Nanobody against a Planctomycetia nitrite reductase: going through the CDR2 and CDR3 mutations

The residue to look at first on this target is a histidine, the one that comes right after a proline-tryptophan pair in an exposed loop. A second histidine sits close by, and the two belong to a sequence pattern typical of Rieske iron-sulfur domains. Around them the site is mixed: a methionine, a cysteine, a leucine, a proline and a valine give it greasy patches, while several aspartates make its edges acidic. The target is nitrite reductase from Planctomycetia, possibly just one domain of it. The binder is a nanobody, numbered straight along its chain.

Everything here is computed, not measured: the poses come from a structure prediction model, and its score for the interface, not a lab assay, decides how each variant is labelled.

Target sequence: MSDFQSVAKAGDIPEGQGRCFPVNGTMVGVFQHQGEYFAINDFCPHMGASLSEGPVADDGSVMCPWHAWCFSIKDGKWLDNSNSGIKTPTYEVRLEGEQIQVCVPPPDTPAQSEDSGDDSSDEGATEVSDES
Starting nanobody: QVQLQESGGGLVQAGGSLRLSCAASGSTSNIAATDWDRQAPGKQRELVATIHSIGSRFYADSVKGRFTISRDNAKNTVYLQMNSLKPEDTAVYYCNALVRIGPYEIEDYWGQGTQVTVSS

In the starting model, the binder's CDR2 does most of the work. F58 lies in a greasy pocket formed by the target's P55, V56, A57, V62, M63 and C70. T50 sits on M63, I54 on C70 and L79, and S56 hydrogen-bonds to D59 and S61. H52 bonds to D80 and to the backbone of A68. From CDR3, R100 forms a salt bridge with D80, Y104 rests on H46 and I106 on H67. Each variant below is compared with the baseline, meaning the best design up to that point.

1. It is the I54->V, Y104->F variant whose binding to the target is assessed here, and that binding is predicted to be about on par with the baseline's. The baseline stays as it was. In CDR2, I54 lies on the target's C70 and L79, and the shorter valine makes only light contact there and with D80. In CDR3, F104 stays on H46 just as Y104 did. The tyrosine's hydroxyl has no listed contact in this baseline, which may be why losing it costs little.

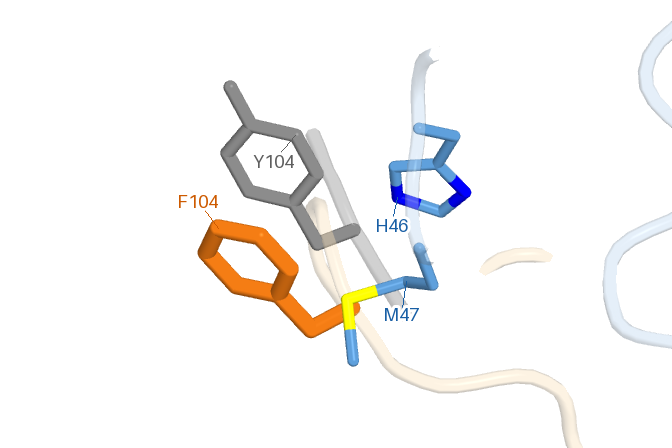
Close-up of Y104->F next to target residues H46 and M47, with the old side chain in gray, the new one in orange and the target's residues in blue. In every panel, a dashed line is a polar contact in that particular model; a bond that most other predictions lack is treated as absent in the text.

2. Consequence of T50->I together with I54->V: strengthened binding, by prediction. Both mutations go into the baseline. I50 covers the target's M63 as T50 did, but with a fully apolar side chain, which probably suits a methionine better. V54 again touches C70, L79 and D80 only lightly. Elsewhere, the backbone of P103 gains a hydrogen bond to H46, while F58 loses its contact with C70. I54->V also appeared in the first variant without a clear gain, so T50->I is the likelier contributor, but no variant tests it alone.

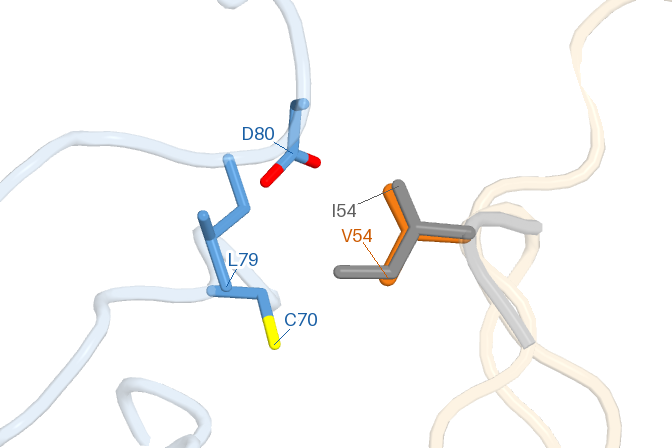
Close-up of I54->V with target residues C70, L79 and D80.

3. My guess, going by the model, is that F58->Y plus P103->E weakens binding, and by a lot. Neither is kept. F58 fills the pocket made by the target's P55, V56, A57, V62 and M63, and P103 holds H46 through its backbone. With both changed, the model no longer places either residue reliably. Tyrosine keeps the ring but brings a polar hydroxyl into a mostly apolar pocket, a plausible problem. The new glutamate could be to blame just as well.

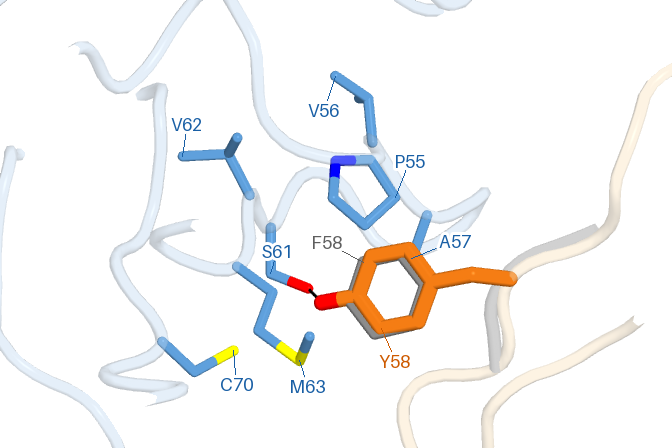
Close-up of F58->Y with the target residues around it, including P55, V56, V62 and M63.

4. Flag on I50->L with S56->D: possible affinity loss, and a large one in the prediction. The baseline is unchanged. I50 sits on the target's M63, and S56 hydrogen-bonds to D59 and S61. Neither replacement gets a dependable position. An aspartate at 56 would put a negative charge near the negative D59, so repulsion is a reasonable suspect. Leucine is about as greasy as isoleucine but shaped differently, and its share of the loss can't be separated out.

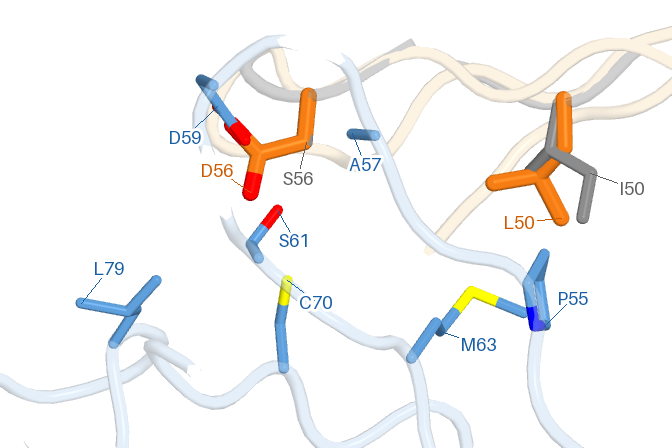
S56->D and I50->L laid onto the earlier design's pose, with target residues D59, S61 and M63 among those drawn.

5. For binding to the target, I50->F combined with V54->R is predicted to be strongly detrimental. Both are dropped. Before the change, I50 rests on the target's M63, and V54 lightly touches C70, L79 and D80. Afterwards the model is unsure where either side chain goes. On paper, arginine should like D80 and phenylalanine should like M63, so the contacts don't explain this result. It is a useful reminder that a sensible pairing on paper can still fail in the model.

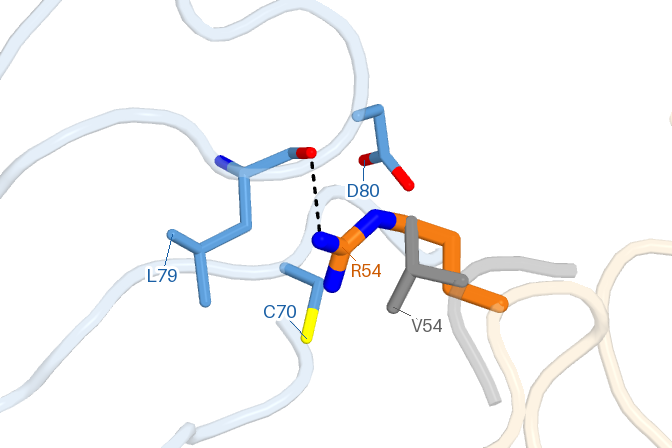
Close-up of V54->R with target residues C70, L79 and D80.

6. It is the I50->K, R100->K variant whose binding to the target is assessed here, and that binding is predicted to be weaker than the baseline's. The baseline carries on without them. I50 covers the target's M63, while R100 does two jobs: a salt bridge with D80 and a side-chain hydrogen bond to the backbone of A68. Neither lysine is placed with confidence. Lysine keeps the positive charge at 100 but has fewer hydrogen-bonding groups than arginine, so it may not manage both jobs. A charge at 50, facing a methionine, may hurt too.

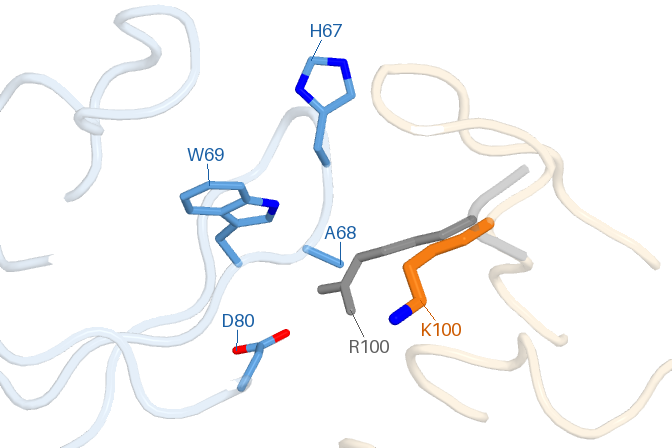
Close-up of R100->K with target residues H67, A68, W69 and D80.

7. Consequence of F58->L and Y104->I: binding weakened heavily, according to the model. Neither is adopted. F58 fills the pocket between the target's P55, V56, A57, V62 and M63, and Y104 lies against H46 and M47. Both replacements are greasy, yet neither settles into a clear position. What they share is the loss of an aromatic ring, so greasiness alone may not be enough at these spots. The pair doesn't show which loss matters more.

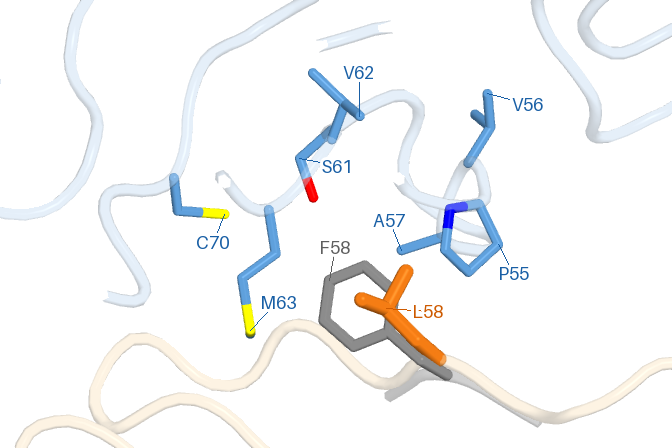
Close-up of F58->L with target residues including P55, V56, V62, M63 and C70.

8. My guess, again from the model, is that S56->I with L98->R strengthens binding. Both join the baseline. S56 gives up its hydrogen bonds to the target's D59 and S61, and I56 instead lies against S61, C70 and L79. That trade of polar for apolar contact plausibly suits the greasy C70 and L79. In CDR3, L98 grazed A68, and R98 grazes M63 and P65. V54 now also rests on D80, and F58 regains C70. The contacts point more to I56 than to R98, but the two are not separated.

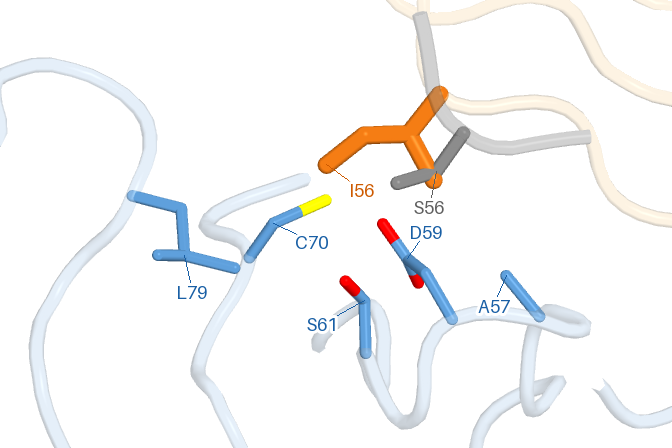
Close-up of S56->I with target residues A57, D59, S61, C70 and L79.

9. Flag on F58->N with Y104->F: possible affinity loss, again predicted to be large. The baseline is kept. F58 touches all six pocket residues of the target, from P55 to C70. Y104 rests on M47, and its backbone hydrogen-bonds to H67. Neither new residue has a trustworthy position. Asparagine is small and polar, a poor match for an apolar pocket. Y104->F looked harmless in the first variant, so F58->N is the main suspect, though the baseline has changed since then.

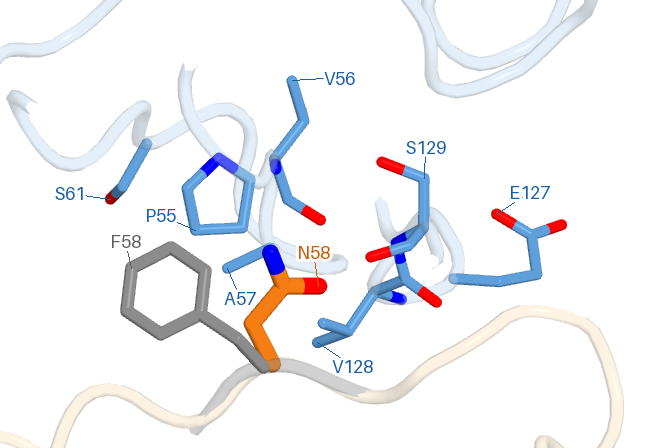
F58->N laid onto the earlier design's pose, with target residues including P55, V56, A57 and E127.

10. For binding to the target, A32->G plus R57->L is predicted to be clearly detrimental, with a large drop. Neither is carried forward. A32, in CDR1, only brushes the target's A68, and R57, in CDR2, only brushes A57. The model can't place either replacement with any certainty. Contacts this light don't explain so big a loss, so I'd treat the cause as unknown.

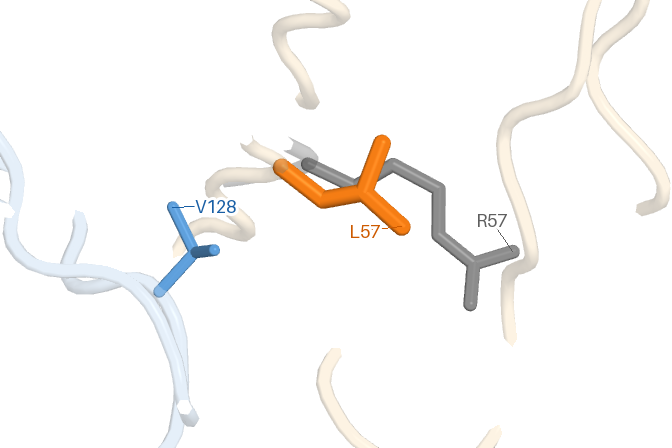
R57->L laid onto the earlier design's pose, with target residue V128.

11. It is the Y59->E, Y104->W variant whose binding to the target is assessed here, and that binding is predicted to be far weaker than the baseline's. Both are left out. Y59 has no lasting contact with the target, so nothing in the interface explains an effect from E59. Y104 lies on M47 and bonds to H67 through its backbone. Tryptophan is aromatic too, but bulkier, and may not fit where tyrosine does. Neither new side chain is confidently placed.

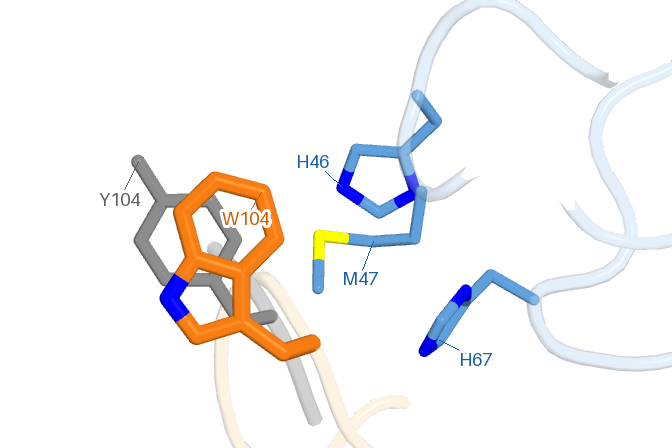
Close-up of Y104->W with target residues H46, M47 and H67.

12. Consequence of I56->F and Y59->D: binding much weakened, as predicted. The baseline holds. I56 lies against the target's S61, C70 and L79, and Y59 again has no steady partner. The model gives no firm placement for F56 or D59 of the binder. Phenylalanine is greasy enough for this spot but larger than isoleucine, so crowding is possible. The aspartate may share the blame.

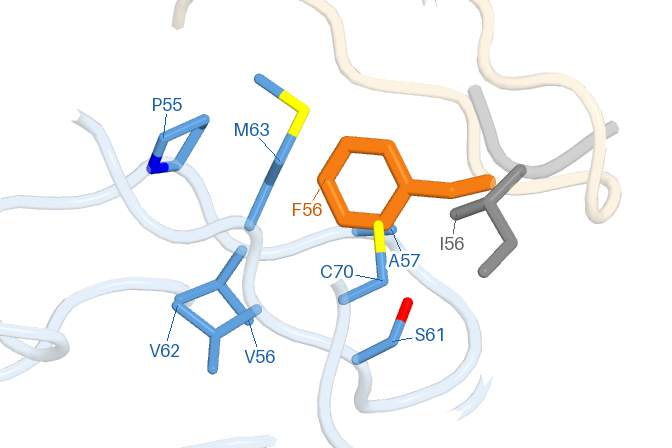
Close-up of I56->F with target residues including P55, S61, M63 and C70.

13. My guess, based on the prediction, is that S53->H with I106->M strengthens binding. Both go into the baseline. S53 had no steady contact, and H53 lightly touches the target's D80. M106 stays on H67, as I106 did. R100 also gains a side-chain hydrogen bond to the backbone of H67. Methionine is apolar like isoleucine but longer and more flexible, which may help it settle there. Which mutation brings the gain is open.

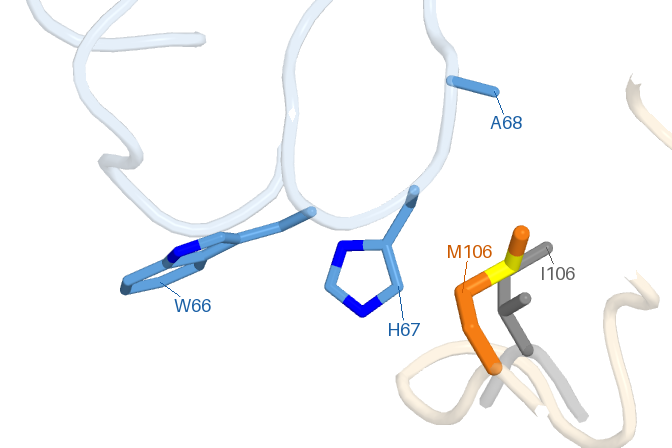
Close-up of I106->M with target residues W66, H67 and A68.

14. Flag on I56->F with Y104->H: possible affinity loss, large in the model. Neither is kept. I56 covers the target's S61, C70 and L79. Y104 rests on H46 and M47 and bonds to H67 through its backbone. Both replacements end up without a reliable position. This is the second poor result for F56, with a different partner each time, which fits the idea that the larger ring is unwelcome. Still, H104 could account for the loss here.

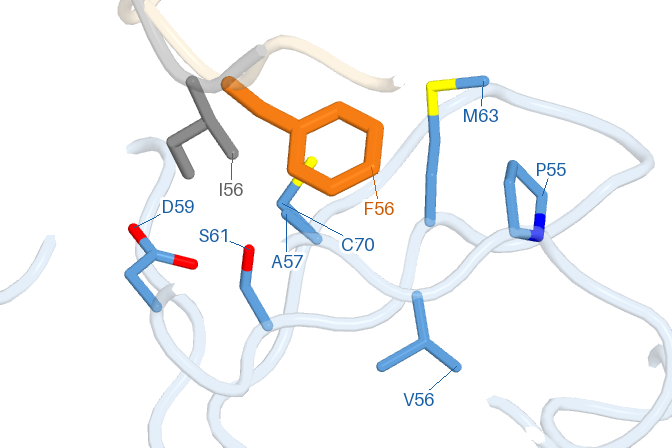
Close-up of I56->F with target residues including P55, D59, S61, M63 and C70.

15. For binding to the target, F58->M with R100->K is predicted to be detrimental by a wide margin. The baseline stands. F58 fills its six-residue pocket, while R100 bridges to the target's D80 and bonds to the backbones of H67 and A68. The model can't settle either new side chain. Methionine is greasy but has no ring, so it may not replace phenylalanine here. Lysine at 100 was also in an earlier variant that ranked worse, so both changes are suspects.

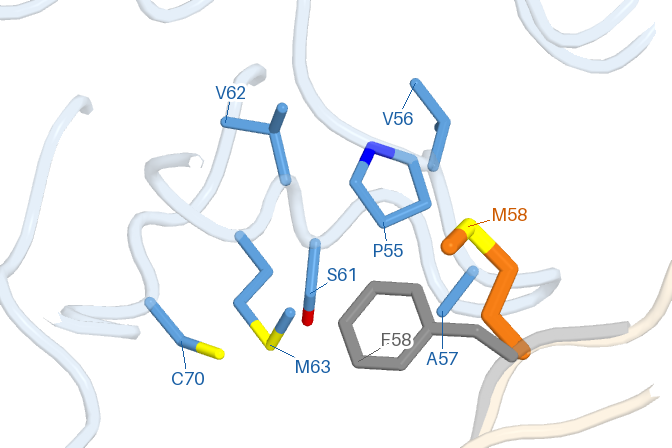
F58->M laid onto the earlier design's pose, with target residues including P55, V56, V62, M63 and C70.

The best design overall is therefore the one from variant 13. It differs from the start by T50->I, S53->H, I54->V, S56->I, L98->R and I106->M. It is predicted to bind far better than the start, with moderate confidence in the interface.

Final nanobody: QVQLQESGGGLVQAGGSLRLSCAASGSTSNIAATDWDRQAPGKQRELVAIIHHVGIRFYADSVKGRFTISRDNAKNTVYLQMNSLKPEDTAVYYCNARVRIGPYEMEDYWGQGTQVTVSS

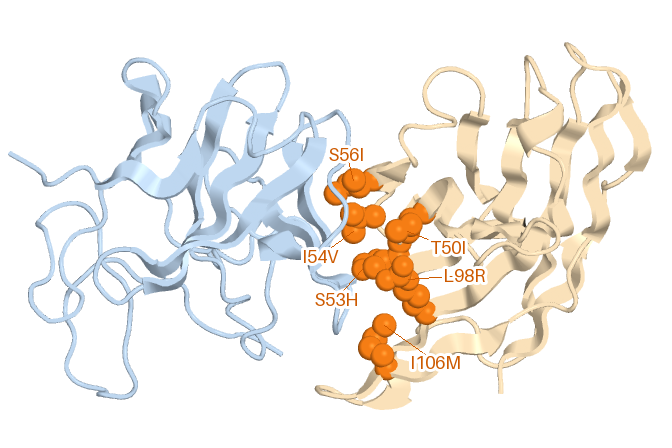
The whole final complex, with the target in pale blue, the binder in pale orange and the side chains that differ from the start as orange spheres.

So what does this target want from a binder? The predictions favor a greasy CDR2 anchored by phenylalanine at 58, in the pocket from P55 to C70. Tyrosine, leucine, asparagine and methionine all appear there in much weaker variants, though each came with a second mutation. Isoleucine is favored at 50, against M63 and P55, and leucine, phenylalanine and lysine all appear in losing pairs. At 56, isoleucine over S61, C70 and L79 looks better than serine, while aspartate and phenylalanine are best avoided.

The acidic side of the site wants positive charge and hydrogen bonding. R100 reaches D80 and the backbones of H67 and A68, and both variants with lysine there rank lower. H52, never changed, bonds to D80 and the backbone of A68, and K64 pairs with D58. Near the two histidines, position 104 accepts tyrosine and perhaps phenylalanine, while isoleucine, tryptophan and histidine appear only in losing pairs. An apolar side chain at 106, now methionine, suits H67. Since every variant here changes two residues, single mutations at 50, 56, 58 and 100 would be the most informative next check.